# Minibinder edits against a thiol:disulfide interchange protein

The target is a thiol:disulfide interchange protein from Gammaproteobacteria.

Target sequence: MKKSLFIFALLMNFQTDVLSDENNYLFKQEKILPANEVFVISTKNENNKIYVEWRIRENYYLYFDSIKIQNKKEPIRYKILESSVYETEDEYFGKTKIYKDYLKIVFNDNYDESDHAIFYQGCAEQGFCYPIQKYIL

Starting binder sequence: QLPFNFFEEGVEEIIIIRKGNRVRIKFIGAEEDIEIFIRRPLTEEEFEELVRRIKEIYPDVPVTVIEQ

Here is the predicted structure of the unmutated complex.
Amino acid sequence: MKKSLFIFALLMNFQTDVLSDENNYLFKQEKILPANEVFVISTKNENNKIYVEWRIRENYYLYFDSIKIQNKKEPIRYKILESSVYETEDEYFGKTKIYKDYLKIVFNDNYDESDHAIFYQGCAEQGFCYPIQKYIL
Amino acid sequence: QLPFNFFEEGVEEIIIIRKGNRVRIKFIGAEEDIEIFIRRPLTEEEFEELVRRIKEIYPDVPVTVIEQ
Repeated sequence: MKKSLFIFALLMNFQTDVLSDENNYLFKQEKILPANEVFVISTKNENNKIYVEWRIRENYYLYFDSIKIQNKKEPIRYKILESSVYETEDEYFGKTKIYKDYLKIVFNDNYDESDHAIFYQGCAEQGFCYPIQKYIL
Repeated sequence: QLPFNFFEEGVEEIIIIRKGNRVRIKFIGAEEDIEIFIRRPLTEEEFEELVRRIKEIYPDVPVTVIEQ
């Protein structure tokens, strides 16, 4: 009787591992939401700077390397003001960094005409991704 | 309250597109369309289960499967 508890614990661990990664995420009963409802983007122009904020729905994430800003297709550098960064692994992009919950960035608006585009891409933890999103200022 | 089931009421057609072992899904609505893709390759059995699950979630919506 002294060793029966040990065997029971091992069996429970194996069952948990089998169910956690693929079936739970891929087959959850959850409706598909538009990208702009799960990655809620907003902007504010102040003192020739444009602040960009994403609120990211629970169980969704943005790819760290997907955040790009352009003016007339020319890349613009930005500064990260606030973020929560995590690391994940998926078969689409491999090991990668992600943002969850919140992201805030800023860039300089030094152009005569406002023709900025903001690009971002993210996924649901349940196993699907949205195409690259484009937000026009 | 934000609606969690916006696409349940507005989805008119679902197109599931498979190219090799990769899958993307288009949800066609009256006012907007949504496209997603499955993050990883699917086996044939996993794909069949995905199609079954989509039909369960959207039981009154026509579903078309396209091989590319």

Every structure and outcome here is computed, and none is measured in an experiment.

## Phe4Tyr + Glu32Gln

Q: Which direction does predicted binding move with Phe4Tyr + Glu32Gln?

A: Upward, so this mutant becomes the current lead. In a binder loop, Phe4 only grazes target Lys31, and Tyr4 finds no lasting partner. On the third strand, Gln32 rests against target Pro34 as Glu32 did, minus the charge. Binder Ile34 gains target Ile32, and Leu50 replaces Arg53 against target Phe27. The edited residues' own contacts do not explain the gain.

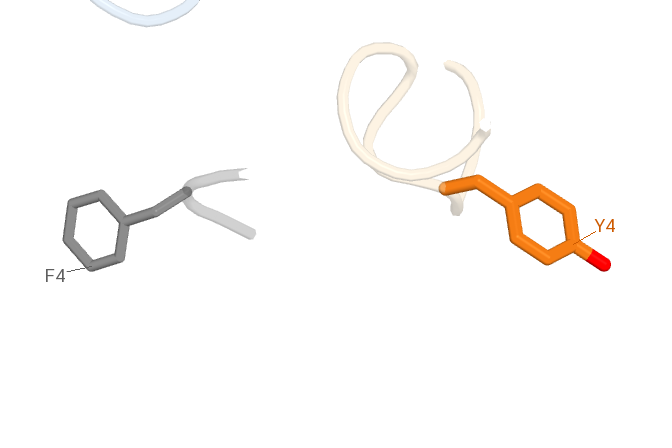
Phe4Tyr, with the old side chain gray and the new one orange; target residues, blue in these close-ups, are too distant to appear here. Here and below, any dashes link polar atoms that lie close in one sampled model; the text follows the consensus of the predictions, so the two can differ.

## Pro3Asn + Phe7Lys + Lys26Leu + Ile38Thr

Q: Is Pro3Asn + Phe7Lys + Lys26Leu + Ile38Thr likely to hurt the interaction?

A: No, it is predicted to help, and all four edits join the current lead. Binder positions 3 and 26 have no stable target contact before or after, and Lys7 drops Phe7's faint ones. On the third strand, Ile38 lies against target Phe27, whereas Thr38 just brushes target Gly127 and Phe128. Binder Arg39 loses target Tyr92. The contacts leave this improvement unexplained.

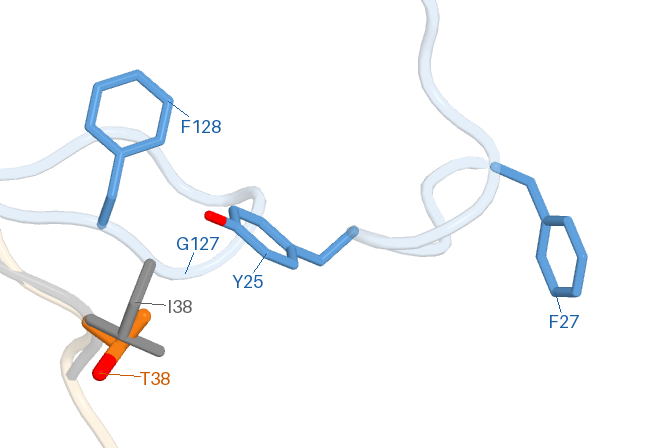
Ile38Thr with target Tyr25, Phe27, Gly127 and Phe128.

## Phe27Tyr + Glu35Gly + Arg40Ala + Glu49Asp

Q: Would Phe27Tyr + Glu35Gly + Arg40Ala + Glu49Asp count as affinity-maturing?

A: No, predicted affinity erodes sharply, and the binder cannot be placed reliably. In the current lead, Phe27 meets target Ile32, Glu35 meets target Pro131 and Arg40 meets target Glu91, while Glu49 skims target Phe27. Glycine and alanine remove side-chain surface, and glycine may also loosen the third strand.

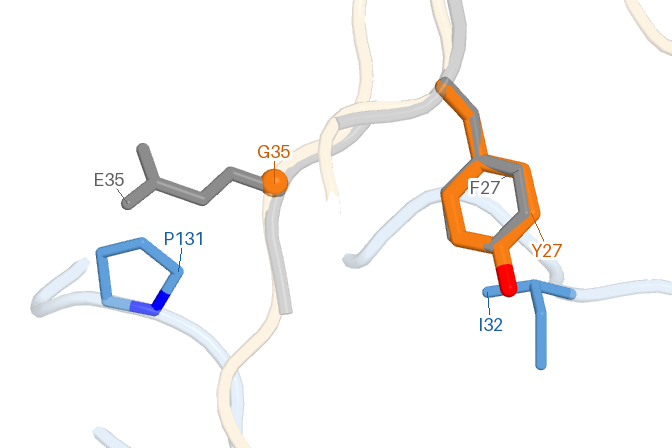
Glu35Gly and Phe27Tyr, laid onto the current lead's pose, with target Ile32 and Pro131.

## Glu8Tyr + Thr38Leu + Tyr58His

Q: Is Glu8Tyr + Thr38Leu + Tyr58His going to bind the target worse?

A: No, better in the model, and it becomes the current lead. Tyr8 lightly touches target Ile32, where Glu8 had no partner, and Leu38 keeps Thr38's faint contacts. His58 gives up Tyr58's contact with target Lys31 and its hydrogen bond to the target Ile32 backbone.

The binder shifts: Tyr4 gains target Gln126 and Gly127, and Asn5 gains target Glu30, while Ile36 loses target Ile32 and Ile57 loses target Gln29 and Glu30. Better seating of the N-terminal loop may outweigh the losses.

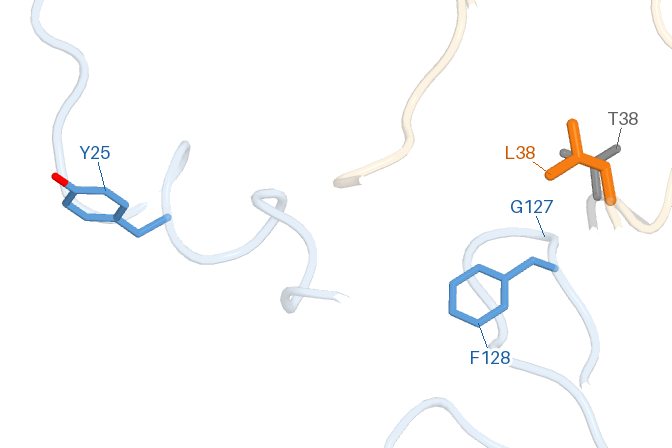
Thr38Leu with target Tyr25, Gly127 and Phe128.

## Arg22Trp + Ile34Trp

Q: Which way does predicted binding go with Arg22Trp + Ile34Trp?

A: Steeply downward, with no trustworthy pose, so neither edit is kept. Arg22, on the binder's second strand, lies against target Tyr92. Ile34, on the third, fits against target Ile32, Leu33 and Pro34. Tryptophan may be too bulky at either site.

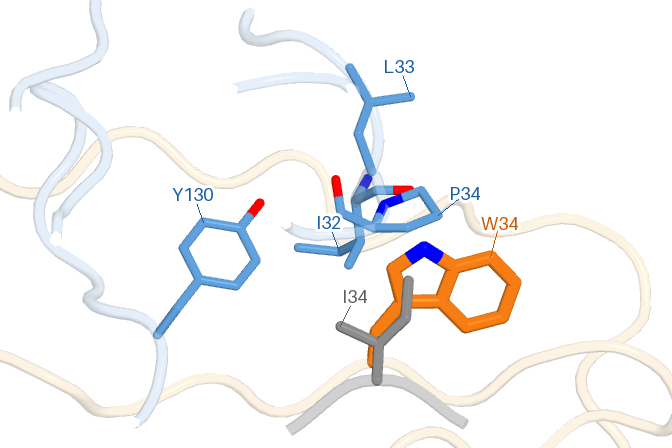
Ile34Trp, laid onto the current lead's pose, with target Ile32, Leu33, Pro34 and Tyr130.

## Asn3Leu + Tyr4Ser + Pro41Arg

Q: Could you tell me whether Asn3Leu + Tyr4Ser + Pro41Arg is likely to harm the interaction?

A: Yes, predicted binding weakens, and the current lead stays. Ser4 hydrogen-bonds to target Gln126 but lacks the ring that covers Gln126 and Gly127. Leu3 loses Asn3's light contacts, and Arg41, like Pro41, hardly reaches target Glu91. Binder Asn5 also loses target Glu30 and Gln126, and Arg39 loses its bond to the target Ala124 backbone. The N-terminal loop appears less well anchored.

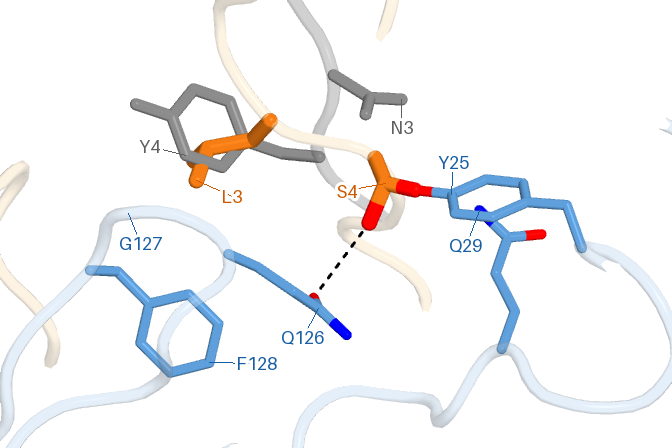
Tyr4Ser and Asn3Leu with target Tyr25, Gln29, Gln126, Gly127 and Phe128.

## Phe6Trp + Leu38Val + Arg39Met

Q: Does Phe6Trp + Leu38Val + Arg39Met mature affinity?

A: No, computed affinity falls greatly. Binder Arg39, just past the third strand, forms a salt bridge with target Asp90 and hydrogen bonds to target Tyr61 and the Ala124 backbone. Uncharged Met39 loses all three, a plausible cause, though it keeps the backbone bond to target Gly127. Trp6 and Val38 stay marginal, like their predecessors. The pose also moves, separating binder Tyr4 and Asn5 from target Gln126.

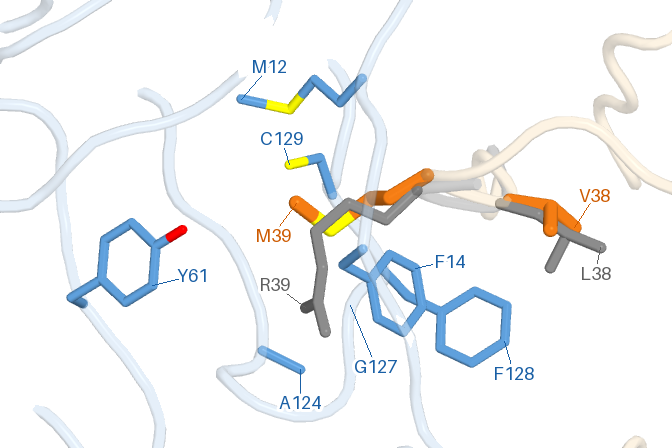
Arg39Met and Leu38Val, with the old binder laid onto the new pose, near target Tyr61, Ala124, Gly127, Phe128 and Cys129.

## Asn3Phe + Asn5Asp

Q: Will Asn3Phe + Asn5Asp bind worse?

A: Yes, worse by prediction, so it is set aside. Phe3 trades Asn3's faint contacts for equally faint ones along target Tyr25 to Lys28. Asp5 stays against target Gln29 and Glu30, but replaces Asn5's hydrogen bonds to Gln29 and Gln126 with one to the Glu30 backbone. A negative charge beside that glutamate may be unfavorable. Binder Phe6 gains target Ile32, evidently without compensating.

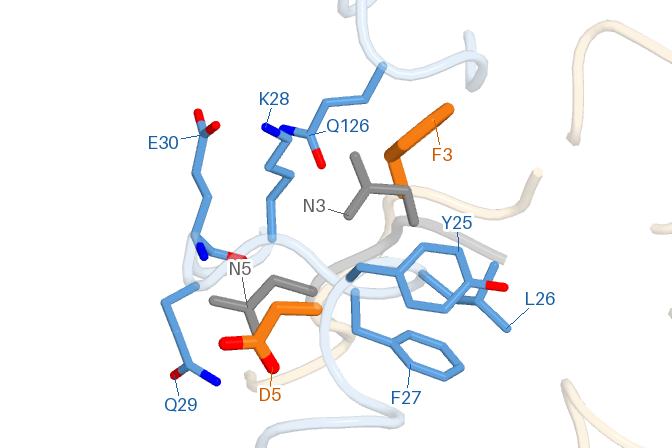
Asn5Asp and Asn3Phe, with the old binder laid onto the new pose, near target Tyr25 to Glu30 and Gln126.

## Ile14Val + Arg39Lys + Thr43Ser + Arg53Gln

Q: Where does predicted binding head with Ile14Val + Arg39Lys + Thr43Ser + Arg53Gln?

A: Upward, making this mutant the current lead. Binder Lys39 keeps Arg39's links to target Asp90, Tyr61, Gly127 and Cys129. It loses the target Ala124 bond but adds packing against target Cys123 and Phe128, so the slimmer positive side chain may fit more closely. Binder positions 14, 43 and 53 hold no lasting target contact in either form, although indirect contributions remain possible.

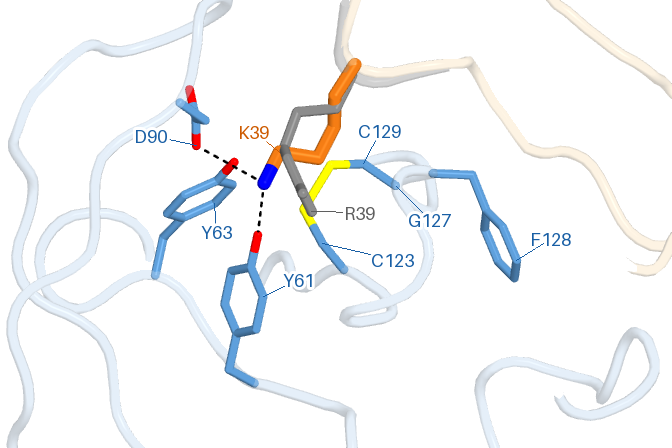
Arg39Lys with target Tyr61, Tyr63, Asp90, Cys123, Gly127, Phe128 and Cys129.

## Tyr4Phe + Leu38Pro + Lys39Arg

Q: Should Tyr4Phe + Leu38Pro + Lys39Arg be expected to hurt the interaction?

A: Yes, the model predicts weaker binding, and the edits are dropped. Phe4 loses Tyr4's hold on target Gln126 and Gly127. Arg39 keeps the target Tyr61 bond but loses Asp90, Cys123 and Phe128. Arginine reaches Asp90 in an earlier lead, so context matters: Pro38 retains Leu38's light contacts but may constrain the neighboring backbone. Binder Lys7 also stops packing against target Lys31.

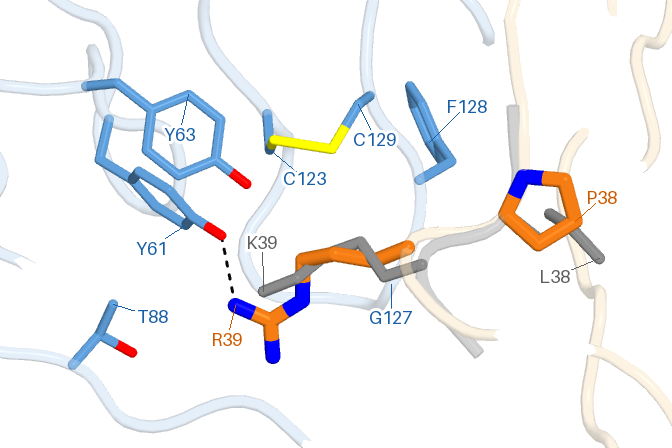
Lys39Arg and Leu38Pro with target Tyr61, Tyr63, Cys123, Gly127, Phe128 and Cys129.

## Ile34Trp + Phe37Leu

Q: Would Ile34Trp + Phe37Leu be considered an affinity-maturing change?

A: No, modelled affinity drops heavily, and no dependable pose emerges. In the current lead, Phe37 sits against target Tyr92, Cys129 and Tyr130 and pairs its backbone with Cys129. Leucine offers these neighbors less surface and no ring. Trp34 is also shared with an earlier poorly placed mutant, which casts suspicion on its bulk without isolating it.

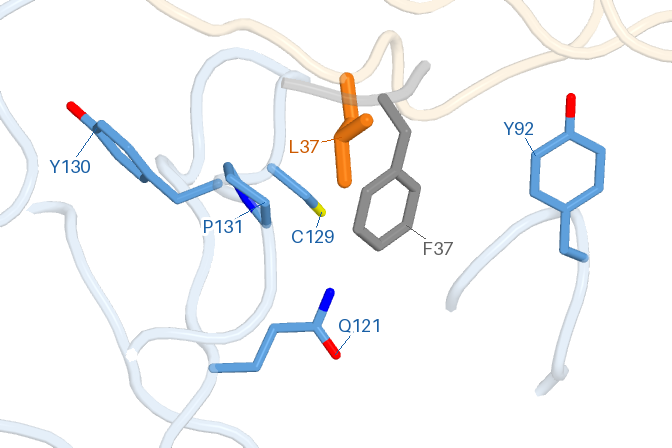
Phe37Leu with target Tyr92, Gln121, Cys129, Tyr130 and Pro131.

## Tyr4Phe + Asn5Asp + Lys7Phe + Lys39Arg

Q: Is the Tyr4Phe + Asn5Asp + Lys7Phe + Lys39Arg mutant going to bind worse?

A: Yes, far worse in the prediction. Phe4 again loses target Gln126 and Gly127, and Asp5 lets go of target Gln29, Glu30 and Lys31. Phe7 keeps its backbone bond to target Ile32, but both it and binder Glu9 lose packing on target Lys31. Arg39 lacks the salt bridge to target Asp90. New contacts from binder Phe6, and an Arg39 backbone bond to target Tyr92, apparently cannot offset this.

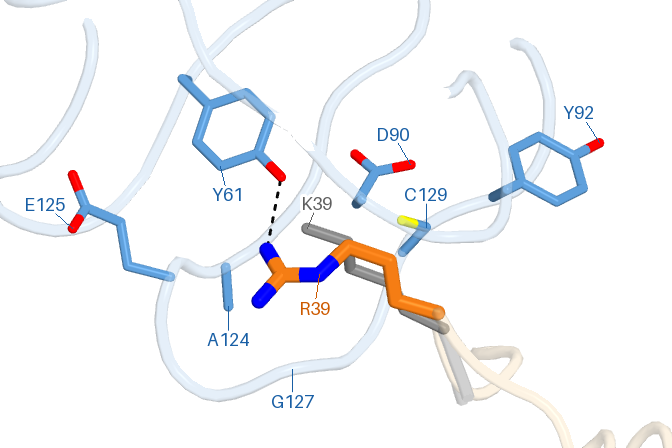
Lys39Arg with target Tyr61, Asp90, Tyr92, Ala124, Gly127 and Cys129.

## Tyr8Phe + Gln32Val + Ile36Thr + Leu38Asp

Q: Which direction does computed binding take with Tyr8Phe + Gln32Val + Ile36Thr + Leu38Asp?

A: Far downward, leaving the pose uncertain. In the current lead, Tyr8 grazes target Ile32, Gln32 meets target Pro34, and Ile36 nestles against target Phe128 and Tyr130. Smaller, polar Thr36 probably suits those rings poorly, and Asp38 would put a charge near target Phe128.

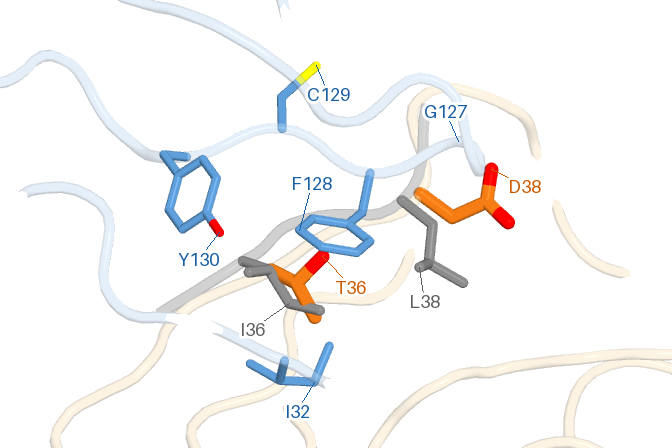
Ile36Thr and Leu38Asp, laid onto the current lead's pose, with target Ile32 and Gly127 to Tyr130.

## Asn3Val + Lys7Ile + Tyr8Trp + Ile34Phe

Q: Is Asn3Val + Lys7Ile + Tyr8Trp + Ile34Phe likely to damage the interaction?

A: Yes, predicted binding suffers badly. Ile7 and Phe34 preserve their predecessors' contacts, and Trp8 sits more firmly on target Ile32. However, Val3 loses Asn3's light contacts, binder Tyr4 leaves target Gln126 and Gly127, and Asn5 leaves target Glu30. Larger rings around target Ile32 may displace the N-terminal loop.

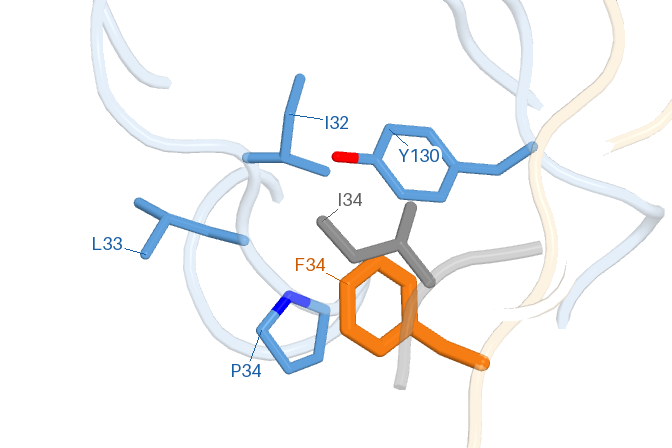
Ile34Phe with target Ile32, Leu33, Pro34 and Tyr130.

## Asn5Ser + Phe37Leu

Q: Is Asn5Ser + Phe37Leu an affinity-maturing pair?

A: No, predicted affinity declines steeply. Leu37 keeps the backbone bond to target Cys129 but loses Phe37's packing on Tyr92, Cys129 and Tyr130. Shorter Ser5 replaces Asn5's network with a bond to the target Glu30 backbone. As the pose shifts, binder Ile36 gains target Ile32 and Lys7 slips off target Lys31. Either edit could account for the decline.

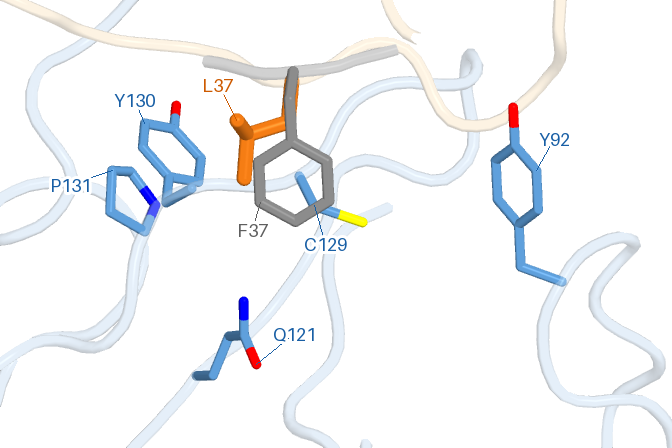
Phe37Leu with target Tyr92, Gln121, Cys129, Tyr130 and Pro131.

## Asn3Met + Glu9Trp + Phe27Leu + Ile36Thr

Q: Will Asn3Met + Glu9Trp + Phe27Leu + Ile36Thr bind the target worse?

A: Yes, much worse as modelled, with no credible pose. Trp9 cannot form Glu9's salt bridge to target Lys31, Leu27 removes a ring from beside target Ile32, and Thr36 again brings polarity to target Phe128 and Tyr130. Met3 replaces only a light contact. The damage may well be shared.

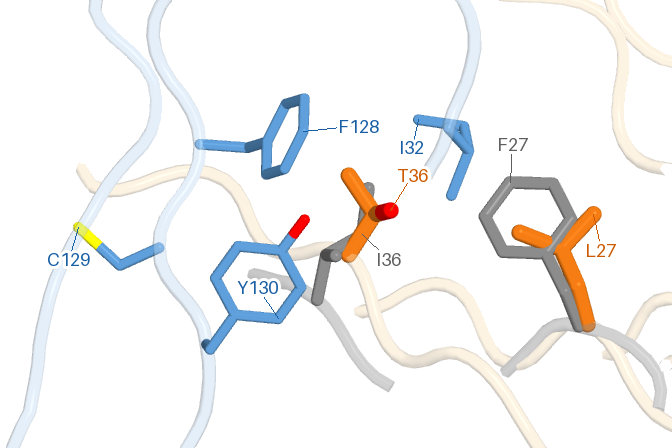
Ile36Thr and Phe27Leu, laid onto the current lead's pose, with target Ile32, Phe128, Cys129 and Tyr130.

## The best design

The best design is the Ile14Val + Arg39Lys + Thr43Ser + Arg53Gln mutant, which builds on the three earlier leads' edits. It is predicted to bind far better than the start, with a confidently modelled interface.

Final binder sequence: QLNYNFKYEGVEEVIIIRKGNRVRILFIGAEQDIEIFLKRPLSEEEFEELVRQIKEIHPDVPVTVIEQ

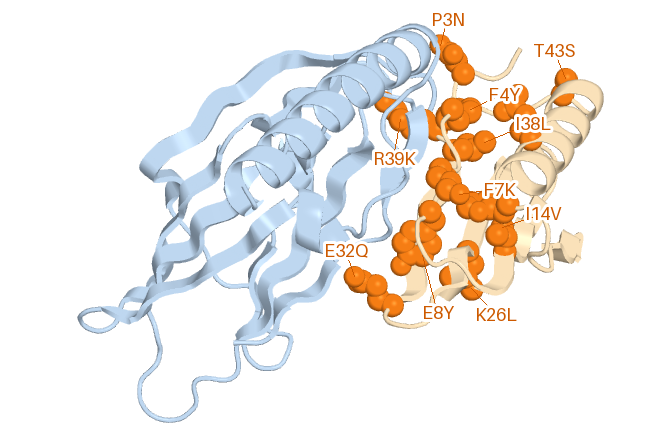
The final complex, with the target pale blue, the binder pale orange and side chains that differ from the start as orange spheres.

## What this target wants

Every mutant combines edits, so preferences at single positions are inferences.

The predictions favor a hydrophobic face on the binder's third strand: Ile34 against target Ile32 to Pro34, Ile36 against target Phe128 and Tyr130, and aromatic Phe37 against target Tyr92 and Tyr130, with its backbone paired to Cys129. Binder Phe27, Gln32 and Glu35 add packing around it. At position 39 they favor a positive side chain reaching target Asp90 and Tyr61, with lysine in the best design.

They also favor a well-seated N-terminal loop: Tyr4 on target Gln126 and Gly127, neutral, hydrogen-bonding Asn5 along target Gln29 to Lys31, the Lys7 backbone paired with target Ile32, and acidic Glu9 meeting target Lys31.

The changes to avoid, judging by these predictions, are large rings at binder position 34, threonine at 36, leucine at 37, loss of charge at 9 or 39, and replacement of Tyr4 or Asn5.